# Tuning a nanobody against dimethyladenosine transferase

A glutamate on a β-strand, with two of the nanobody's phenylalanines resting against it, marks this site on dimethyladenosine transferase from Actinomycetota. All structures and binding changes described here are a computational model's predictions rather than laboratory observations.

The target sequence, possibly one domain of the protein, is: MAKPTQRSVSVERLIAAPAEKIFAVLTDPRRHCEIDGSGTLARLTTSNAPLTLGSTFSMRIKVGVSYTVKNRVLEFEENRLITWAHWQGQRWSYQLEPQPGGATLVRETFDWSTAKLPRSVELIGAHRKNVPNMEKTLERLAALVEAPADGD

The starting nanobody, numbered sequentially rather than by an antibody scheme, is: QLQLVESGGGLVQAGGSLRLSCTASGFTFRMGWFRQGPGKEREFVASISRSGFFTNYADSVKGRFTISRDNAKNTLYLQMNSLKSEDTAVYYCAAVEYTSGRPVAYDDAYDYWGKGTRVTVSS

Predicted starting complex, target first:
């Protein structure tokens, strides 16, 4: 299996929905628990929906013990890009590229080159553990936005 | 069945340039380049989305290599500049017709592979 040589990892999925529908979920932190592939995101504790550049939001994480994580949106392009940073500096990004025929290519990136302690992220193996969680997040995002509503 | 045929490999002196091509026999979505040097595991070099909007590069080649594609010709390119001896490898073209979720730098994210083209960089 090829290994990237940088402190980031990206997964991509083609999602059969328009970019604006996908982006609406990503900019609504109340929906993040629905798509969270880690199983640790317990609830939103503060909200500035919809998210825009400079927005903050906080999430309760439960991994045996509970603690609160604060995020800030650092990059934002409507229906194209949203990046938020964990208070310790690692970043999560979603990039959206509309495709002919109405589908959207979505790239999710975890970047720990910007973390305060990137070697600590590597020592605990979080960068490797995040890959299956990122894959599951895109799978859940696709299921959420591709599903026809009952009665529609 | 989709087929990928690489060309453009050869012998080049360090500091030189080379352009690899890969022609696909049909529709491709994401395409990429991988390489395997002597005694090494196959490693990711670069990837590109169908529109060219999303690209990704291994750090070892960033700034020296440029991936591009011409969808009218079903052809993928890798422009390799400032070549180093550590760039010596067999270079493989890879493609997927549709994708769901695997990391773009992982070789199991690609369904179709060319036979490879050899690049040798001499000092």
């Amino acid at each position: 299996m090829a290994k990237p040589t940088q402190r980031s990892v990206s997964v991509e999925r083609l999602i059969a929905a328009p970019a604006e529908k996908i982006f609406a979920v990503l900019t609504d932190p109340r929906r993040h628990c629905e798509i969270d592939g880690s199983g640790t995101l317990a609830r939103l504790t503060t909200s500035n929906a919809p998210l825009t550049l400079g927005s903050t939001f906080s999430m309760r994480i439960k991994v045996g013990v509970s603690y609160t994580v604060k995020n800030r949106v650092l990059e934002f392009e409507e229906n194209r890009l949203i990046t938020w940073a964990h208070w310790q500096g690692q970043r999560w990004s979603y990039q959206l590229e509309p495709q002919p025929g109405g589908a959207t290519l979505v790239r999710e990136t975890f970047d720990w080159s910007t973390a305060k302690l990137p070697r600590s992220v590597e020592l605990i193996g979080a960068h490797r553990k995040n890959v299956p969680n990122m894959e599951k997040t895109l799978e859940r995002l696709a299921a959420l936005v591709e599903a026809p509503a009952d009665g529609d | 069945q989709l087929q990928l045929v690489e060309s453009g490999g050869g012998l080049v002196q360090a500091g030189g340039s080379l352009r690899l091509s890969c022609t696909a026999s049909g529709f491709t979505f994401r395409m990429g380049w991988f390489r395997q040097g002597p005694g090494k595991e196959r490693e990711f070099v670069a990837s590109i989305s169908r529109s060219g909007f999303f690209t990704n590069y291994a750090d070892s080649v960033k700034g020296r290599f440029t991936i591009s594609r011409d969808n009218a010709k079903n052809t993928l390119y890798l422009q390799m500049n400032s070549l180093k001896s550590e760039d010596t490898a067999v270079y493989y073209c890879a493609a997927v017709e549709y994708t769901s979720g695997r990391p773009v730098a992982y070789d199991d994210a690609y369904d179709y592979w060319g036979k490879g083209t050899r690049v040798t960089v001499s000092s």

The glutamate is target E97. In the binder's second binding loop, CDR2, S51 hydrogen bonds to it and F53 lies against it, while F54 covers target Q95, L96, E97, L105 and R107. The binder's CDR3 pairs backbone to backbone with target S10 and E12, and reaches helical target residues V131 and E135. Its CDR1 meets target E12, L14 and L105. Each candidate is made from, and compared with, the best design so far, called the template.

1. What happens when S49G removes a small side chain from CDR2? The mutation is predicted to destabilize the complex, and the template stays. Binder S49 only grazes target E97 and L105, yet the glycine variant cannot be placed reliably on the target. Glycine frees the backbone, so serine may help hold the loop's shape.

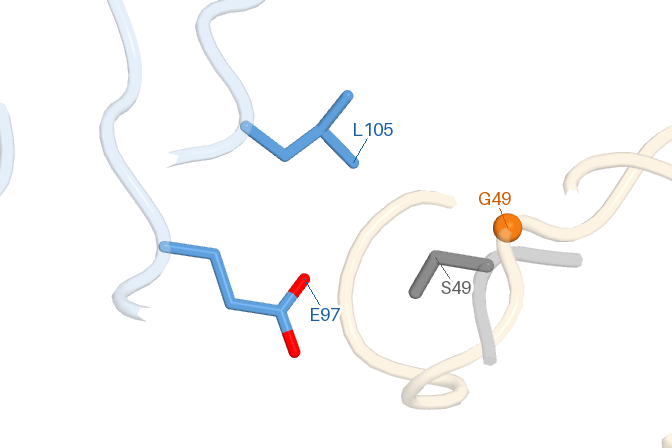
Close-up of S49G, with the old side chain in gray, the new residue in orange and target E97 and L105 in blue. Dashes in these pictures mark polar contacts in a single prediction; a bond that most other predictions lack is treated as absent in the text.

2. Does D107E, which lengthens an acidic side chain in CDR3, make a difference? The modelled interaction is essentially unchanged, so the mutation is not kept. Neither acid has a lasting contact with the target, which may be why the extra methylene matters little here. Elsewhere, binder F29 leaves target L14, and binder R30 comes near the like charge of target R107.

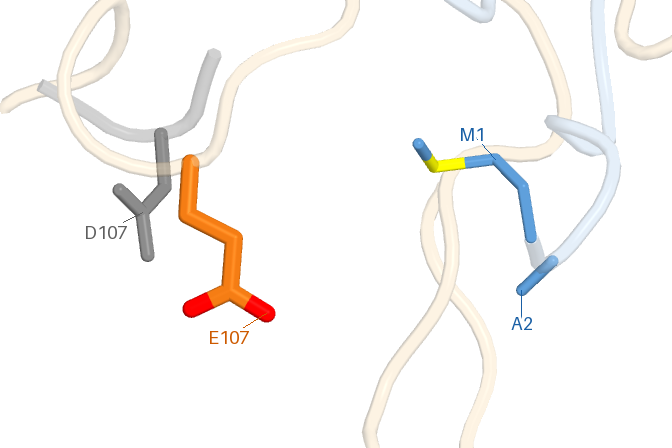
Close-up of D107E with target M1 and A2.

3. How does the nanobody fare with R30S in CDR1? It is predicted to bind more weakly, and arginine stays. Binder R30 forms a salt bridge with target E12, whereas the serine variant has no dependable binding pose. Serine has neither the charge nor the reach to pair with that glutamate, which is the likely cause.

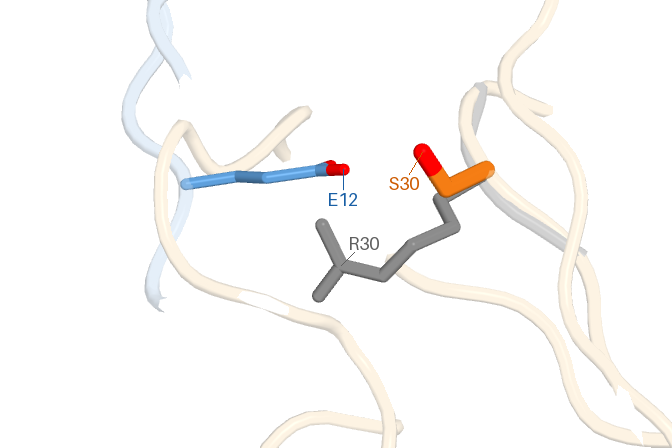
Close-up of R30S, laid onto the earlier design's pose, with target E12.

4. What does adding a hydroxyl through F54Y do in CDR2? The change is computed to be unfavorable and is dropped. Binder F54 lies across target Q95, L96, E97, L105 and R107, and with tyrosine the model no longer settles on a clear arrangement. The patch may lack room for the hydroxyl, or bury it without a hydrogen-bond partner.

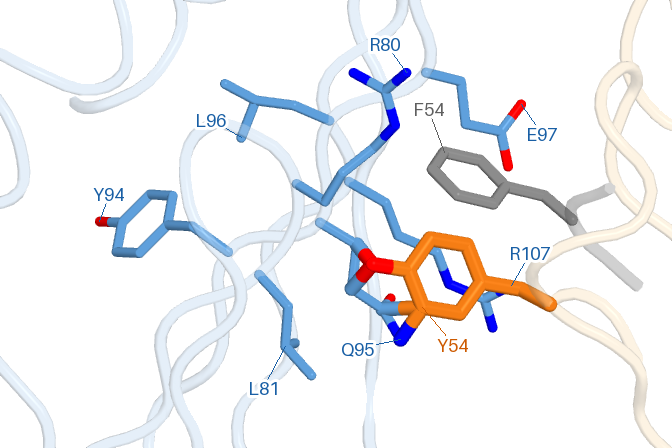
Close-up of F54Y with target residues including Q95, L96, E97 and R107.

5. What follows when T55W puts a large ring at the next position? Predicted binding stays about level, and the template is retained. Threonine and tryptophan both make a backbone hydrogen bond to target R107, and the ring finds no partner of its own. Binder F54 gains contact with target V106, but binder F29 loses target L14, binder G101 loses its backbone bond to target E12, and binder R30 approaches the positive target R107. These shifts may roughly cancel.

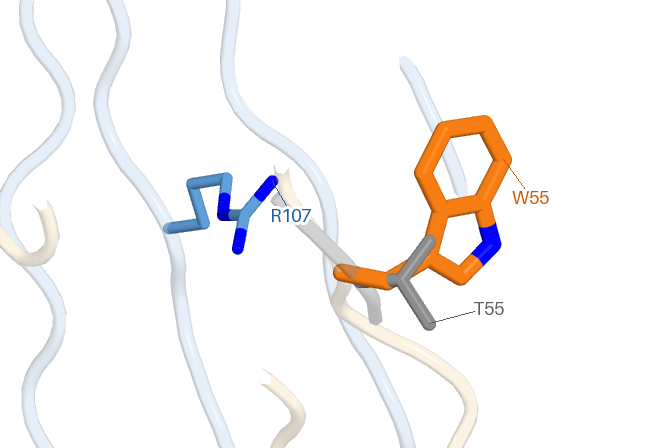
Close-up of T55W with target R107.

6. How does the same substitution play out in CDR3, as T99W? The modelled interaction gets weaker, so threonine remains. Binder T99 rests against target R13, while the tryptophan variant's placement is uncertain. This loop runs close along a target strand, and a bulky indole may crowd their pairing.

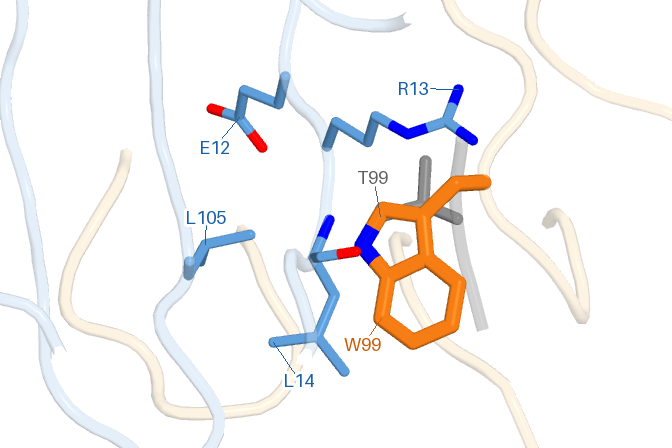
Close-up of T99W with target E12, R13, L14 and L105.

7. What is the effect of A105M, farther along CDR3? It is predicted to stabilize the complex greatly, and this candidate becomes the template. Alanine has no consistent target contact, whereas methionine reaches target V9 and S10. Its flexible, nonpolar chain plausibly covers surface that a methyl group cannot. Binder N56 also gains a hydrogen bond to target S10, and binder D59 one to the backbone of target R7. Binder F29 loses target L14, and binder G101 its backbone bond to target E12.

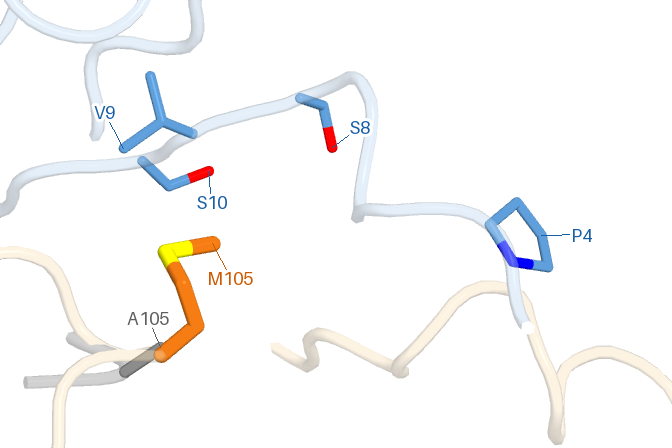
Close-up of A105M with target P4, S8, V9 and S10.

8. With methionine in place, what comes of T99F? The candidate is predicted to bind much more weakly and is set aside. In this template binder T99 just brushes target E12 and L14, and phenylalanine leaves no trustworthy pose. Both aromatic replacements lose ground, suggesting that light contact here does not mean spare room.

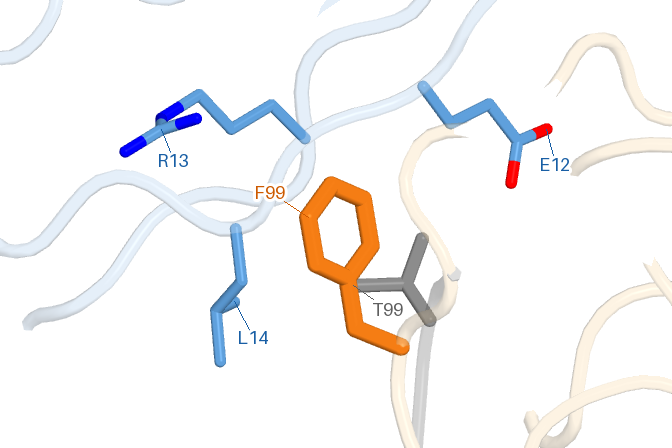
Close-up of T99F with target E12, R13 and L14.

9. What if S49A/N56M makes two polar positions in and beside CDR2 nonpolar? The pair is computed to be highly unfavorable, and the template stands. Binder N56 hydrogen bonds to target S10 and R107, while methionine only leans on target S8. Alanine keeps serine's faint contact with target L105 but not with E97. Binder D59 gains a backbone hydrogen bond to target Q6. The lost polar contacts may outweigh that gain, though neither mutation is tested alone.

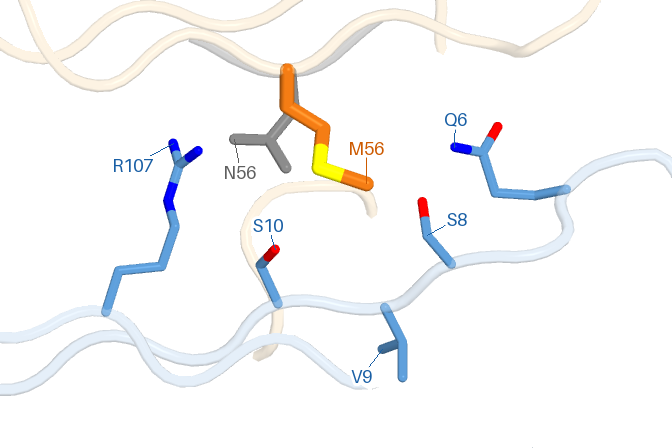
Close-up of N56M with target Q6, S8, V9, S10 and R107.

10. How does replacing both CDR2 phenylalanines, through F53R/F54H, turn out? The modelled interaction gets far weaker, and both are retained. Binder F53 lies against target R80 and E97, and binder F54 spans target E12, Q95, L96, E97, L105 and R107. The variant cannot be positioned with confidence. Arginine might pair with target E97 but could repel target R80, and histidine offers less nonpolar surface, so either change could be responsible.

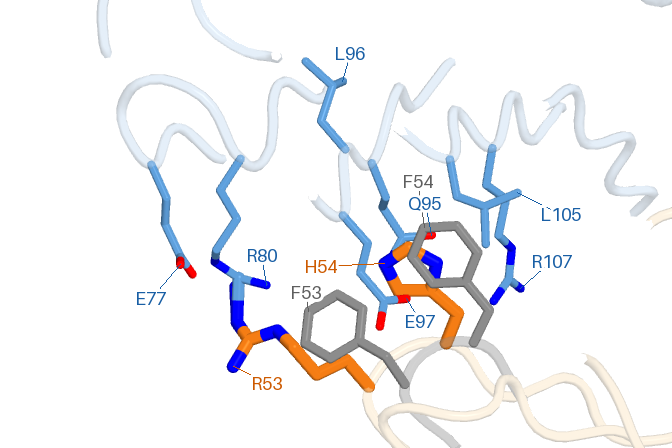
Close-up of F53R/F54H with target residues including R80, Q95, E97, L105 and R107.

11. What results from N56D/P103R, which adds an acid beside CDR2 and a base in CDR3? It is predicted to destabilize the complex severely and is not carried forward. In the template, binder N56 bonds to target S10 and R107, and binder P103 nestles among target V9, V11 and V131. No reliable pose emerges for the variant. Those valines seem a poor setting for a charge, and aspartate's side chain cannot donate hydrogen bonds, but the two effects cannot be separated.

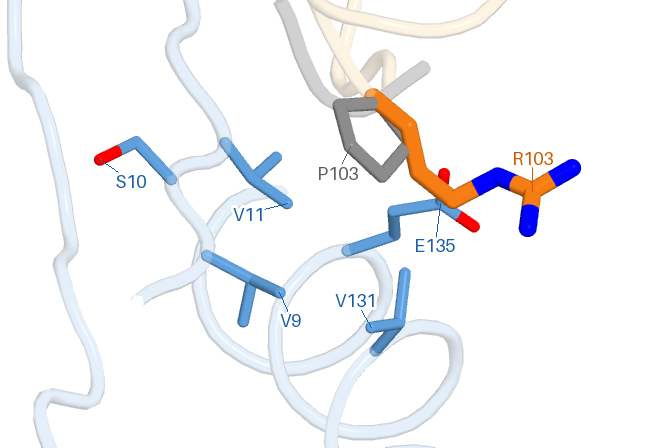
Close-up of P103R with target V9, S10, V11, V131 and E135.

12. What does F29V/S51Y do by shrinking a CDR1 side chain and enlarging one in CDR2? The candidate is predicted to bind more tightly and becomes the template. Valine keeps phenylalanine's contact with target L105. Where serine hydrogen bonds to target E97, tyrosine bonds to it through the backbone and lies along target E97, Q99 and P100. Binder S49, G52 and F53 also gain hydrogen bonds to that glutamate, while binder T55, N56 and D59 lose theirs to target R107, S10 and R7, respectively. Closer wrapping of the glutamate probably outweighs the losses, though the credit belongs to the pair.

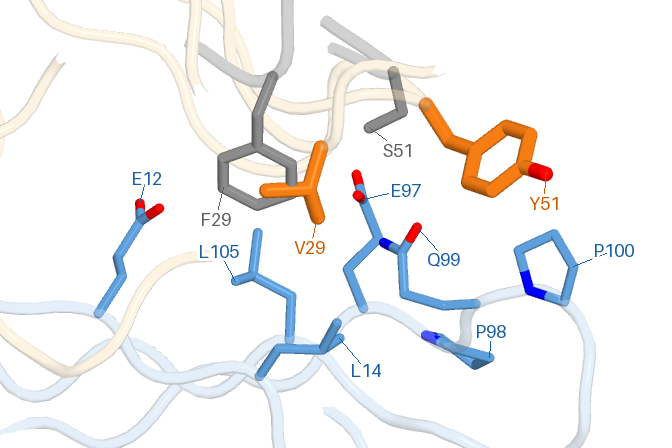
Close-up of F29V/S51Y with target E12, L14, E97, P98, Q99, P100 and L105.

13. How does the complex respond to Y98V in CDR3? The mutation is computed to be favorable and joins the template. Tyrosine and valine both rest against target L14, so the contacts do not explain the difference. A compact aliphatic group may simply fit beside that leucine more easily.

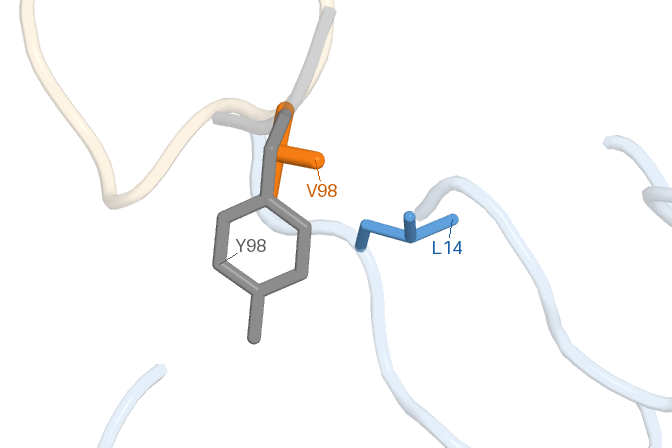
Close-up of Y98V with target L14.

14. What happens when S49K/N56Y places larger side chains in and beside CDR2? The modelled interaction gets much weaker, and the template is unchanged. Binder S49 now hydrogen bonds to target E97, and binder N56 to target R107, but the variant has no well-defined pose. Although lysine could in principle pair with the glutamate, either larger residue may disrupt a closely spaced polar contact.

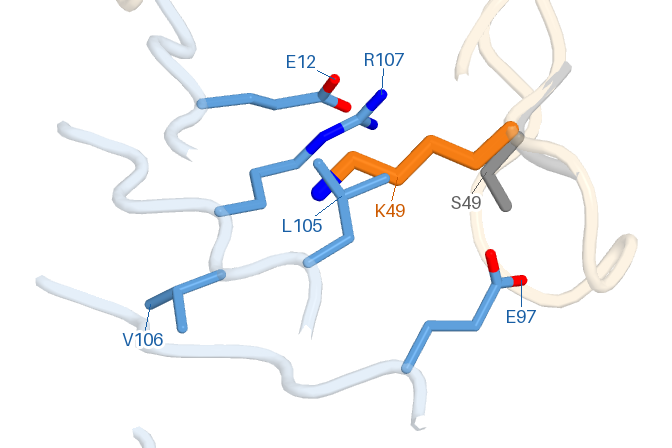
Close-up of S49K, laid onto the earlier design's pose, with target E12, E97, L105, V106 and R107.

15. What does D107E do in the current template? It is predicted to destabilize the complex, so aspartate stays. Again neither acid holds a contact with the target, and binder T55 even regains its backbone hydrogen bond to target R107. The contacts leave this result unexplained, but comparison with candidate 2 suggests that a mutation's effect can depend on its template.

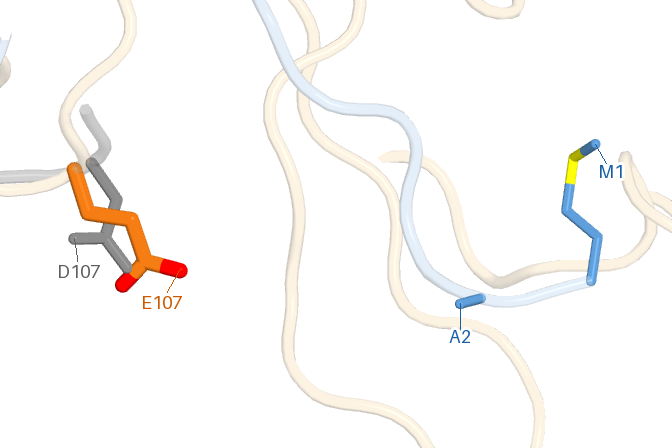
Close-up of D107E with target M1 and A2.

The best design overall is candidate 13, which carries F29V/S51Y/Y98V/A105M. It is predicted to bind far more tightly than the starting nanobody, with moderate confidence in the modelled interface.

Its sequence is: QLQLVESGGGLVQAGGSLRLSCTASGFTVRMGWFRQGPGKEREFVASISRYGFFTNYADSVKGRFTISRDNAKNTLYLQMNSLKSEDTAVYYCAAVEVTSGRPVMYDDAYDYWGKGTRVTVSS

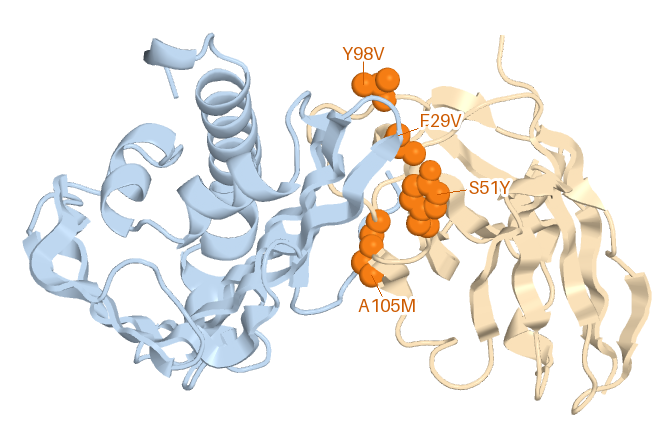
The whole final complex, with the target in pale blue, the binder in pale orange and the side chains that differ from the start as orange spheres.

The predictions favor a CDR2 that surrounds target E97 with hydrogen bonds, from binder S49 and the backbone of residues 50 to 53. Around that glutamate they favor aromatic packing: phenylalanines at binder positions 53 and 54, and tyrosine at 51, tested only together with valine at 29. Binder N56 supplies a compact polar partner for target R107, while binder R30 and R102 form salt bridges with target E12 and E135.

In CDR3, the favored design pairs the backbone of binder G101 and V104 with target E12 and S10. Nonpolar side chains flank this pairing: binder V98 against target L14, binder P103 among the target's valines, and binder M105, which in the final complex lies against target Q6. The predictions argue against aromatic bulk at binder position 99, tyrosine at 54, glycine at 49, serine at 30 and, in the final design, glutamate at 107. They also disfavor the paired changes that replace binder N56 or both CDR2 phenylalanines.